# Substitutions in a nanobody against a HIRAN domain protein

The target was a HIRAN domain-containing protein from a marine sediment metagenome, possibly a single domain of a longer chain.

Target sequence: MSAIESAIVGIKFHPGSHDKLLETKDGEPVALVRQPDNKYDPNAVACEIDGQMCGFVPADQAKTLAPDIDAGRRVTATLHGYNKLTIEVKDEPDRAAAE

Starting nanobody (VHH): QVQLVESGGGLVQAGDSLRLSCAASGRTSGLYAAGWFRQALGKEREFVAVIRLSGGSTYYTDSVKGRFTISRDNAKNTVYLQMNSLKPEDTAVYYCARAWNYYETGNSNTALYHYWGQGTQVTVSS

The predicted pose of the binder on its target:
């Protein structure tokens, strides 16, 4: 298990994102939504809170995180401060799902 | 630890409806996708439907579109599959599953699901 310190970027391009982030408490979960068909970045990882789009994981970190998510690894995120993320990556996927 | 329990399976006639339920227990925070898969005797497990638990978006395999509806009740930590106009080819063991991450292209690959139920049998006679 490893932890990565990251952030949400591109916040200003999503309606309502600033207010959503200001109202969200430290430690709340952030959904990481893979966009493999994103025409600008096939590694794109979107960040959502309560189903509301808030921005993206920075592209340089998404480059390493997207393969982990696509391999079935457990990748989770929590919000800290306005836009900081702690991202945890578990080492082994649950193999029971394959059968 | 997360446990998933399916219920609602049974023997029905073609044209009938069934509603499957999948109750989740344990630490489910951060599991953003819920899916249904099925496995007919002698066949590989196949994708049926997925729902994004945080936003309600859904995706279905072509053979069930218009007949099956996936839904959720987040307060009860339960996901449902409403199966209408059932056909003999829908006969299978139905499995629910949960994943940490949602894909905008749908979560049809079983390797992306981290927790699985034990399955419930659905048998559709002609």
């Amino acid at each position: 298990m490893s932890a990565i310190e990251s952030a949400i970027v591109g916040i200003k391009f999503h309606p309502g994102s600033h207010d959503k982030l200001l109202e969200t408490k430290d430690g709340e979960p952030v959904a990481l939504v893979r966009q493999p068909d994103n025409k600008y970045d096939p590694n794109a990882v979107a960040c959502e809170i309560d189903g509301q789009m808030c921005g993206f994981v920075p592209a340089d970190q998404a480059k390493t995180l997207a393969p982990d998510i696509d391999a079935g690894r457990r990748v989770t995120a929590t919000l800290h401060g306005y836009n900081k993320l702690t991202i945890e990556v578990k080492d082994e996927p649950d193999r029971a799902a394959a059968e | 630890q997360v446990q998933l329990v399916e219920s609602g399976g049974g023997l029905v006639q073609a044209g009938d409806s069934l509603r499957l339920s999948c109750a989740a227990s344990g630490r489910t925070s951060g599991l953003y996708a819920a899916g249904w898969f099925r496995q007919a005797l002698g066949k590989e497990r196949e994708f049926v439907a997925v729902i994004r638990l945080s936003g309600g978006s859904t995706y279905y395999t072509d053979s069930v579109k218009g007949r099956f509806t996936i839904s959720r009740d987040n307060a009860k930590n339960t996901v449902y599959l409403q199966m209408n106009s059932l056909k003999p080819e829908d006969t299978a063991v139905y499995y629910c599953a949960r994943a940490w991450n949602y894909y905008e292209t749908g979560n049809s690959n079983t390797a992306l699901y981290h927790y699985w139920g034990q399955g419930t049998q659905v048998t559709v006679s002609s």

The site comprised strand residues Ala31–Arg34, Glu48 and Arg74–Thr76, helical Ile69 and Asp70, and adjoining loops. The starting binder met it mainly through CDR3, with help from CDR1 and CDR2. Numbering is sequential along each chain, without an antibody scheme.

Nothing here was measured: all structures and outcomes were computed. Each design was built on the running best, and its substitutions were carried forward only if it took that place.

## p.Ser54Leu/p.Tyr103Phe

With these substitutions, binding would probably be compromised. In CDR2, Ser54 had made a backbone hydrogen bond to target Gly51. In CDR3, Tyr103 had rested against target Arg34, Pro36, Ile69 and Asp70, hydrogen-bonding to the last two. Phenylalanine lacks its hydroxyl, a plausible cost, but no reliable pose emerged.

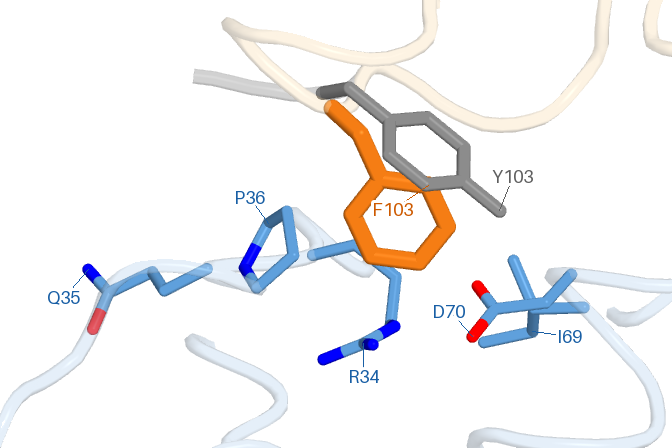
p.Tyr103Phe laid onto the earlier pose near target Arg34, Pro36, Ile69 and Asp70, with the old side chain gray, the new one orange and target residues blue. Dashes in these pictures mark polar contacts in a single prediction; the text goes by what most predictions agree on, which may be fewer bonds.

## p.Ser54Lys/p.Tyr115Pro

The binder's predicted grip was loosened by this pair. Lysine put a long, charged chain beside target Gly51, while proline replaced a CDR3 tyrosine that only grazed target Arg74. Proline may have strained the loop's base, though the binder could not be placed with confidence.

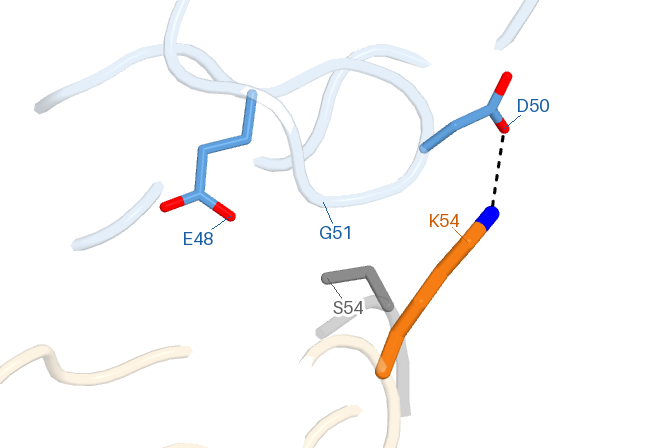
p.Ser54Lys near target Glu48, Asp50 and Gly51.

## p.Arg52Lys/p.Thr110Met

Predicted binding improved greatly, and this design became the running best. Lys52 in CDR2 preserved arginine's salt bridge to target Glu48. Position 110 in CDR3 had no steady target contact before or after. The contacts did not explain the gain, and neither substitution could be credited alone.

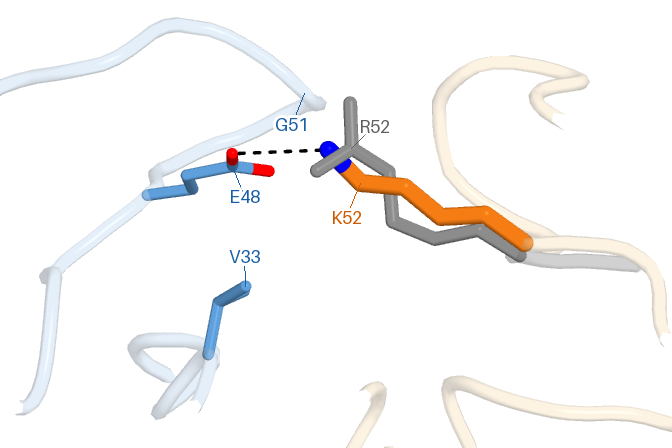
p.Arg52Lys near target Val33, Glu48 and Gly51.

## p.Tyr103Gln/p.Leu112Ile

These substitutions presumably made the binder far inferior to the running best. Glutamine can hydrogen-bond but lacks the ring that had lain against target Pro36 and Ile69. Isoleucine moved the branch point of a CDR3 side chain touching target Asp70. Either could have spoiled the fit; the pose was unresolved.

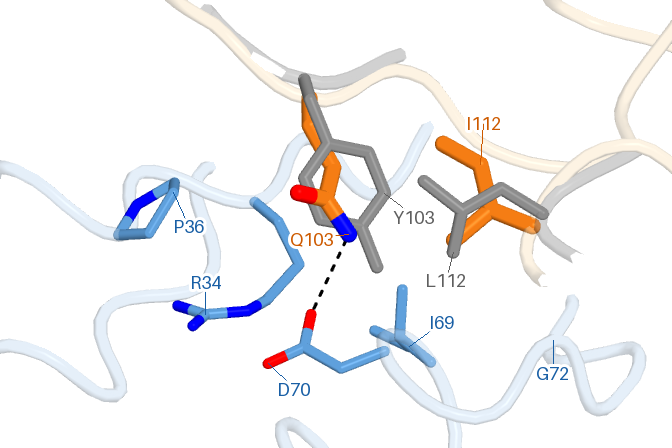
p.Tyr103Gln/p.Leu112Ile near target Arg34, Pro36, Ile69, Asp70 and Gly72.

## p.Tyr102His/p.Met110Phe

This pair produced much weaker predicted binding. Tyr102 in CDR3 had shared a backbone hydrogen bond with target Arg34, which histidine could in principle retain, and Met110 had no steady partner. Without a trustworthy pose, the loss went unexplained.

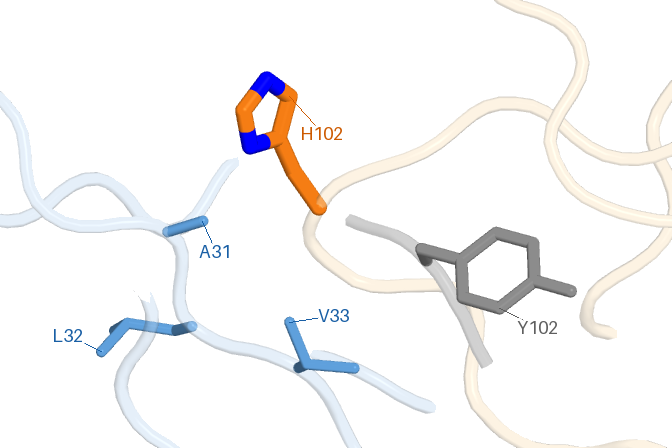
p.Tyr102His near target Ala31, Leu32 and Val33.

## p.Asn101Asp/p.Tyr102Met

With this pair, binding would probably be severely compromised. Asn101 in CDR3 had touched target Ile69 and hydrogen-bonded to the backbone of target Leu32 and Val75. Aspartate swaps the amide's donor group for a negative charge, likely a poor partner for backbone carbonyls. Methionine also removed the neighboring ring, and no dependable pose resulted.

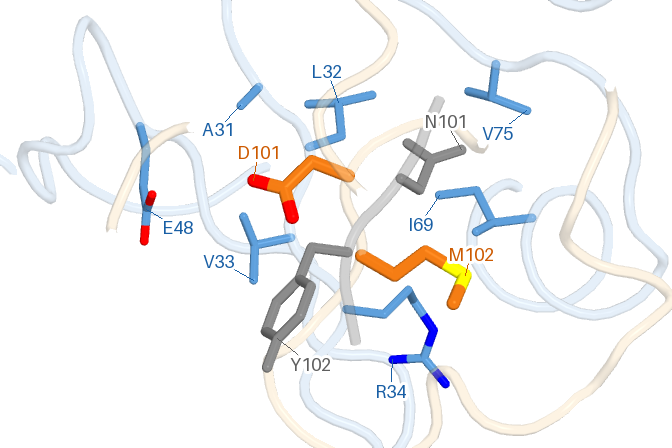
p.Asn101Asp/p.Tyr102Met laid onto the earlier pose near target Leu32, Val33, Arg34, Ile69 and Val75.

## p.Met110Ala/p.Leu112Tyr

The modelled grip was loosened sharply by these substitutions. Alanine shortened a side chain with no steady target contact, while tyrosine added bulk where Leu112 had met target Asp70. Crowding was one possible cause, but the binder's placement was uncertain.

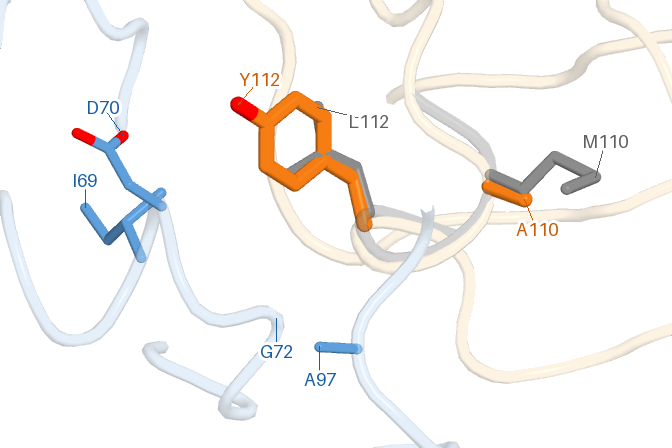
p.Met110Ala/p.Leu112Tyr near target Ile69, Asp70 and Gly72.

## p.Glu104Gln/p.Thr105Asn

Predicted binding improved, making this the running best. In CDR3, Gln104 kept glutamate's contact with target Val33 and its hydrogen bonds to target Arg34 and Gln35, while removing a negative charge near target Glu48. Asn105 still touched target Pro36 and now hydrogen-bonded to target Asp37, which threonine had merely leaned on.

In CDR1, Tyr32 left target Val30 for target Val33 and Glu48, hydrogen-bonding to the latter. Any of these changes might have helped.

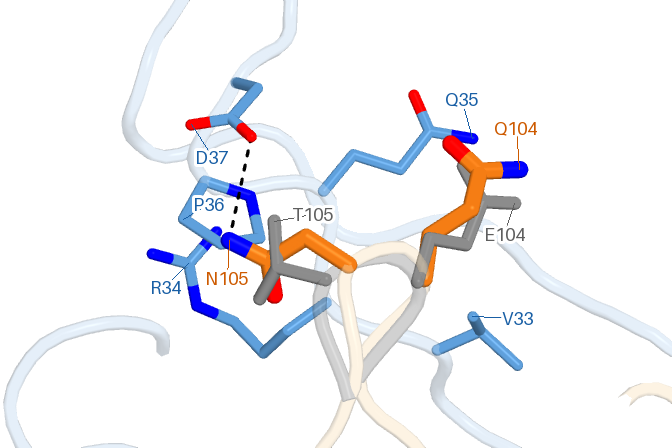
p.Glu104Gln/p.Thr105Asn near target Val33, Arg34, Gln35, Pro36 and Asp37.

## p.Asn101Gly/p.Ala111Leu

This pair presumably left the binder far inferior to the running best. Glycine removed the amide that had reached the backbone of target Leu32 and Val75, and made CDR3 more flexible. Leucine enlarged a residue that only brushed target Gly72. No credible pose showed which mattered more.

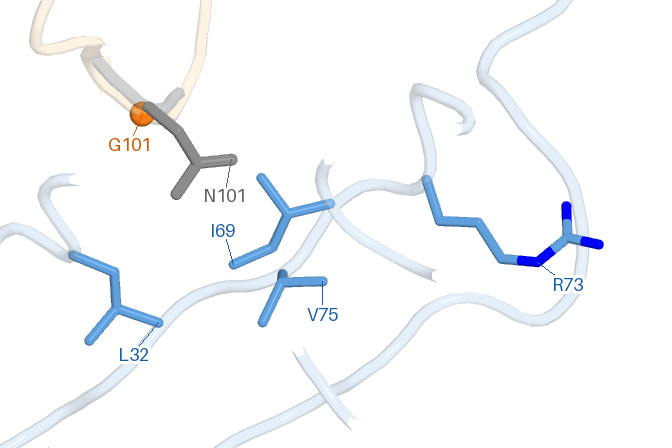
p.Asn101Gly near target Leu32, Ile69, Arg73 and Val75.

## p.Trp100Gln/p.Met110Leu

These substitutions produced much weaker modelled binding. Trp100 in CDR3 had lain against target Arg74 and Thr76, which glutamine scarcely reached, suggesting that the broad ring was useful there. Leu110, like methionine, found no steady partner. Binder Asn109 and Leu112 gained contacts with target Asp70 and Ile69, respectively, but binder Tyr32 lost target Val33 and Glu48.

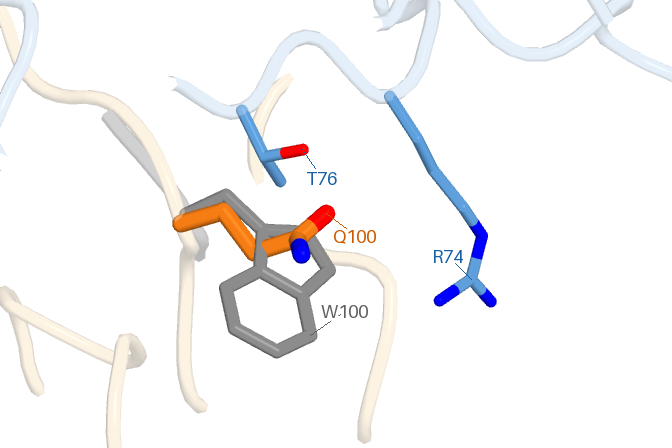
p.Trp100Gln near target Arg74 and Thr76.

## p.Tyr102Ile/p.Tyr103Phe

With these substitutions, binding would probably be badly compromised. Ile102 retained the backbone bond to target Arg34 and tyrosine's contact with target Val33. Phe103 kept the ring contacts but lost the hydrogen bonds to target Ile69 and Asp70, pointing to a role for the hydroxyl. The pose also shifted: binder Asn101 gained a bond to the target Arg73 backbone, and binder Tyr32 lost target Val33 and Glu48.

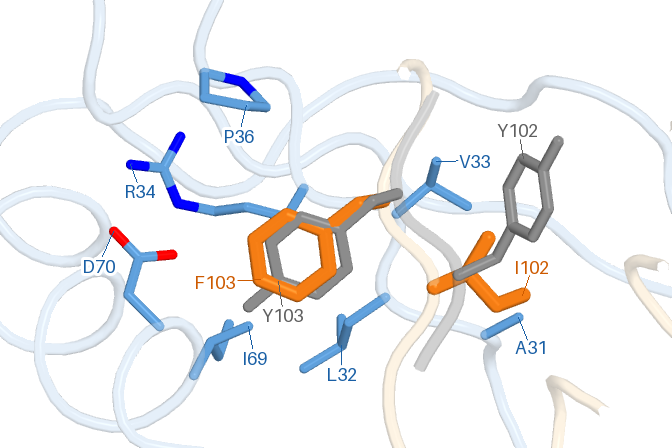
p.Tyr102Ile/p.Tyr103Phe near target Val33, Arg34, Pro36, Ile69 and Asp70.

## p.Tyr103Asn/p.Asn105Phe

The expected grip was greatly loosened by this pair. Asn103 was probably too short to span target Pro36 to Asp70 as tyrosine had, and phenylalanine's side chain could not replace Asn105's hydrogen bond to target Asp37. The pose was too uncertain to check either idea.

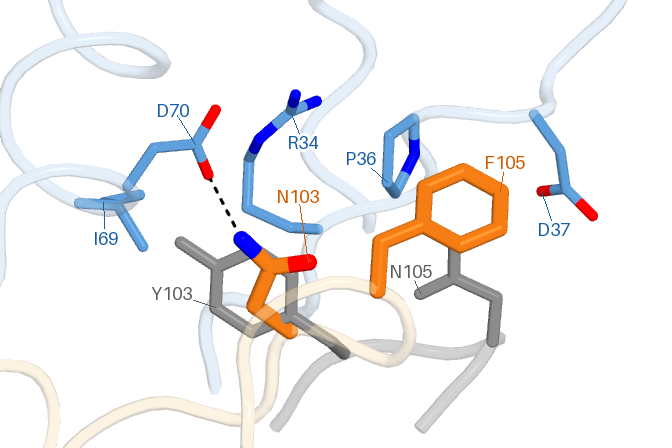
p.Tyr103Asn/p.Asn105Phe near target Arg34, Pro36, Asp37, Ile69 and Asp70.

## p.Ser54Asn/p.His114Lys

Predicted binding deteriorated markedly against the running best. Ser54 had bonded to the backbone of target Asp50 and Gly51; asparagine kept the Gly51 bond but only touched Asp50. In CDR3, Lys114 preserved histidine's bond to the target Gly72 backbone and added contact with target Gly72 and Arg73, possibly an awkward place for positive charge. Binder Asn101 gained a bond to target Arg73, while binder Tyr32 lost target Val33 and Glu48.

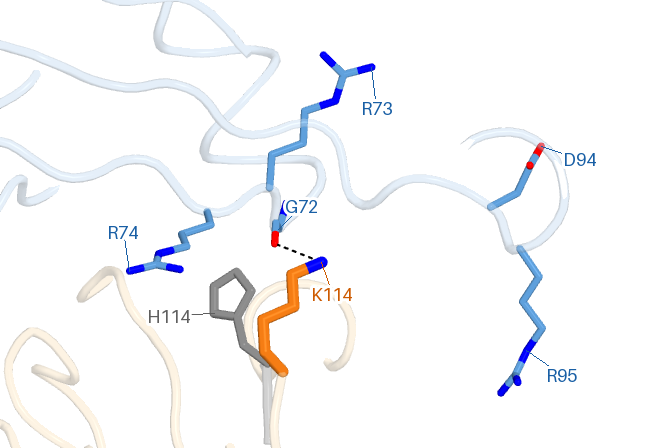
p.His114Lys near target Gly72, Arg73 and Arg74.

## p.Asn101Leu/p.Tyr115His

These substitutions presumably made the binder much inferior to the running best. Leucine resembles asparagine in size, but its side chain cannot hydrogen-bond to target Leu32 or Val75. Histidine shortened Tyr115, which in the running best bonded to target Asp94. No convincing pose separated the effects.

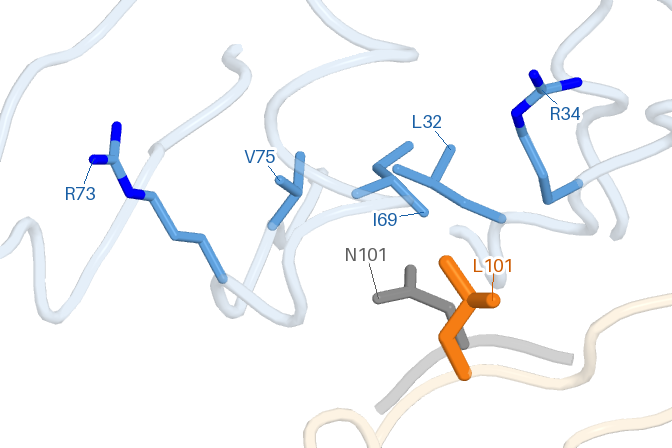
p.Asn101Leu near target Leu32, Ile69, Arg73 and Val75.

## p.Tyr102Trp/p.Gln104Glu

This pair produced tighter predicted binding and became the running best. Trp102 kept the contact with target Val33 and the backbone bond to target Arg34. Glu104 kept glutamine's contacts but restored the negative charge near target Glu48, so that proximity was evidently tolerable. The larger ring may have covered the target strand better, but the contacts showed no clear cause.

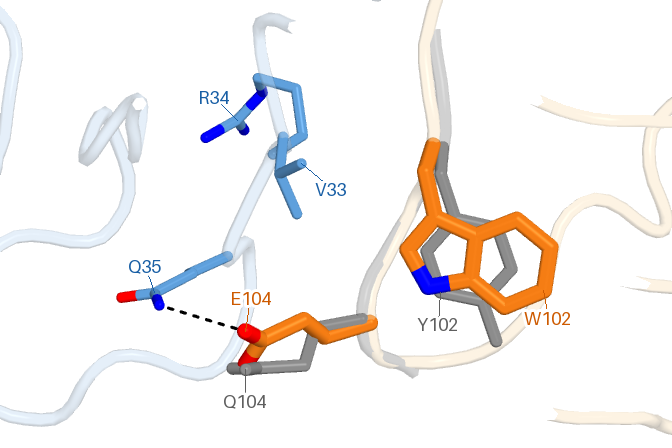
p.Tyr102Trp/p.Gln104Glu near target Val33, Arg34 and Gln35.

## p.Tyr32His/p.Tyr103Glu

With this pair, binding would probably be heavily compromised. Binder Tyr32 had touched target Ala31 and Val33 and hydrogen-bonded to target Glu48 and Gly51, a reach histidine may have lacked. Glu103 replaced a ring with a negative charge likely to repel target Asp70. No reliable pose was found.

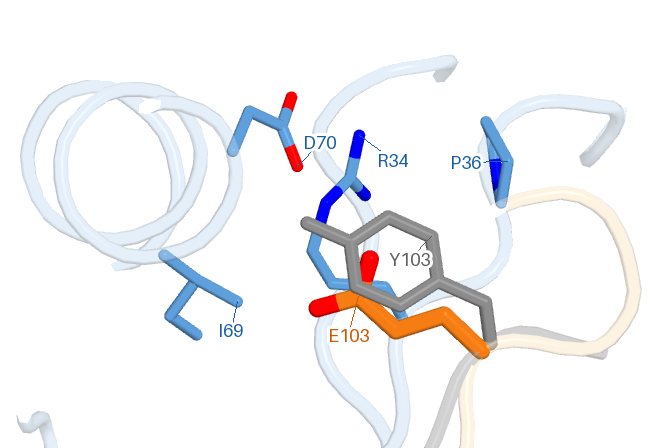
p.Tyr103Glu laid onto the earlier pose near target Arg34, Pro36, Ile69 and Asp70.

## p.Asn101Asp/p.Ala111Ile

The predicted grip was loosened substantially by these substitutions. Aspartate again removed the donor group facing the backbone of target Leu32 and Val75, while isoleucine added bulk beside target Gly72. The pose remained undetermined, but the result fitted a preference for asparagine at 101.

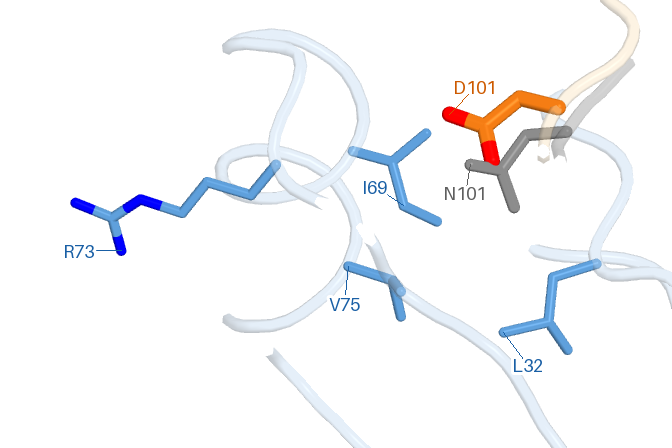
p.Asn101Asp laid onto the earlier pose near target Leu32, Ile69, Arg73 and Val75.

## p.Trp102Glu/p.Met110Trp

Modelled binding deteriorated steeply against the running best. Glu102 kept tryptophan's contacts with target Val33 and Arg34 but placed another negative charge near target Glu48, a plausible repulsion. Trp110 made no steady target contact. The pose shifted, and binder Tyr32 traded target Val33 and Glu48 for Val30.

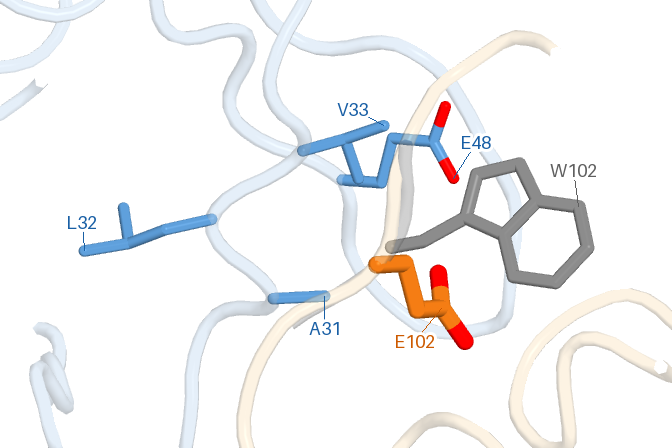
p.Trp102Glu near target Ala31, Leu32, Val33 and Glu48.

## p.Tyr32Lys/p.Tyr103Phe

This pair presumably made the binder far inferior to the running best. Lys32 offered a charge complementary to target Glu48 but gave up the ring against target Ala31 and Val33. Phe103 again lacked the hydroxyl facing target Ile69 and Asp70. The binder could not be positioned reliably.

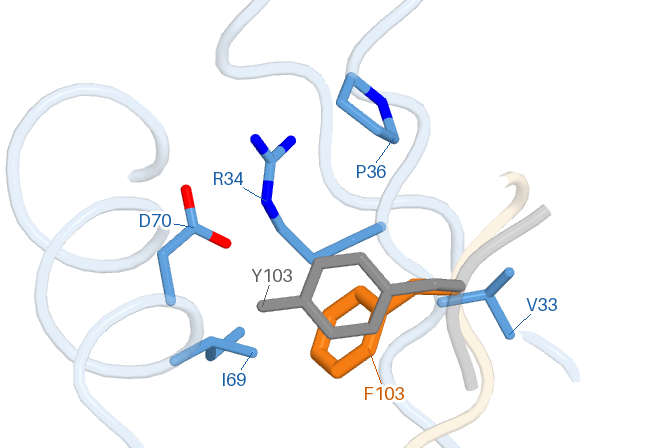
p.Tyr103Phe laid onto the earlier pose near target Arg34, Pro36, Ile69 and Asp70.

## The final design

The best design overall carried p.Arg52Lys/p.Tyr102Trp/p.Thr105Asn/p.Thr110Met, with position 104 back at glutamate. It was predicted to bind far better than the start, through a confidently modelled interface.

Final sequence: QVQLVESGGGLVQAGDSLRLSCAASGRTSGLYAAGWFRQALGKEREFVAVIKLSGGSTYYTDSVKGRFTISRDNAKNTVYLQMNSLKPEDTAVYYCARAWNWYENGNSNMALYHYWGQGTQVTVSS

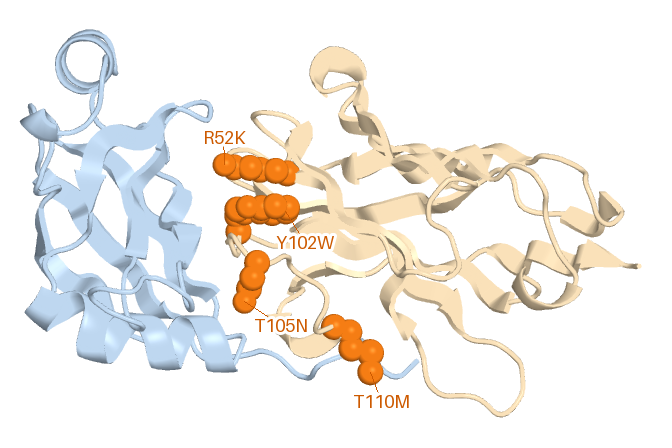
The final complex, with the target pale blue, the binder pale orange and side chains differing from the start as orange spheres.

## What the target wants from a binder

Because substitutions came in pairs, each preference is an inference. The predictions favored a CDR3 running along the target strand, with backbone bonds from binder positions 102 and 104 to target Arg34. They favored a broad ring at 100 against target Arg74 and Thr76, asparagine's amide at 101 for the target backbone, and a large aromatic at 102 beside target Val33. At 103 they favored tyrosine, offering both ring and hydroxyl to target Ile69 and Asp70. Either glutamate or glutamine served at 104.

Around target Glu48, the predictions favored binder Tyr32, a salt bridge from Lys52 and a small Ser54 against the nearby target loop. Binder Leu112, His114 and Tyr115 completed the interface from target Asp70 to Arg74. Met110 and Asn105 each arrived with a predicted gain, though neither was among the final design's main contacts.

The changes to avoid, on these predictions, were replacing Asn101 or Tyr103, adding negative charge at 101–103, shrinking the rings at 32, 100 or 102, and adding bulk at 54, 111 or 112.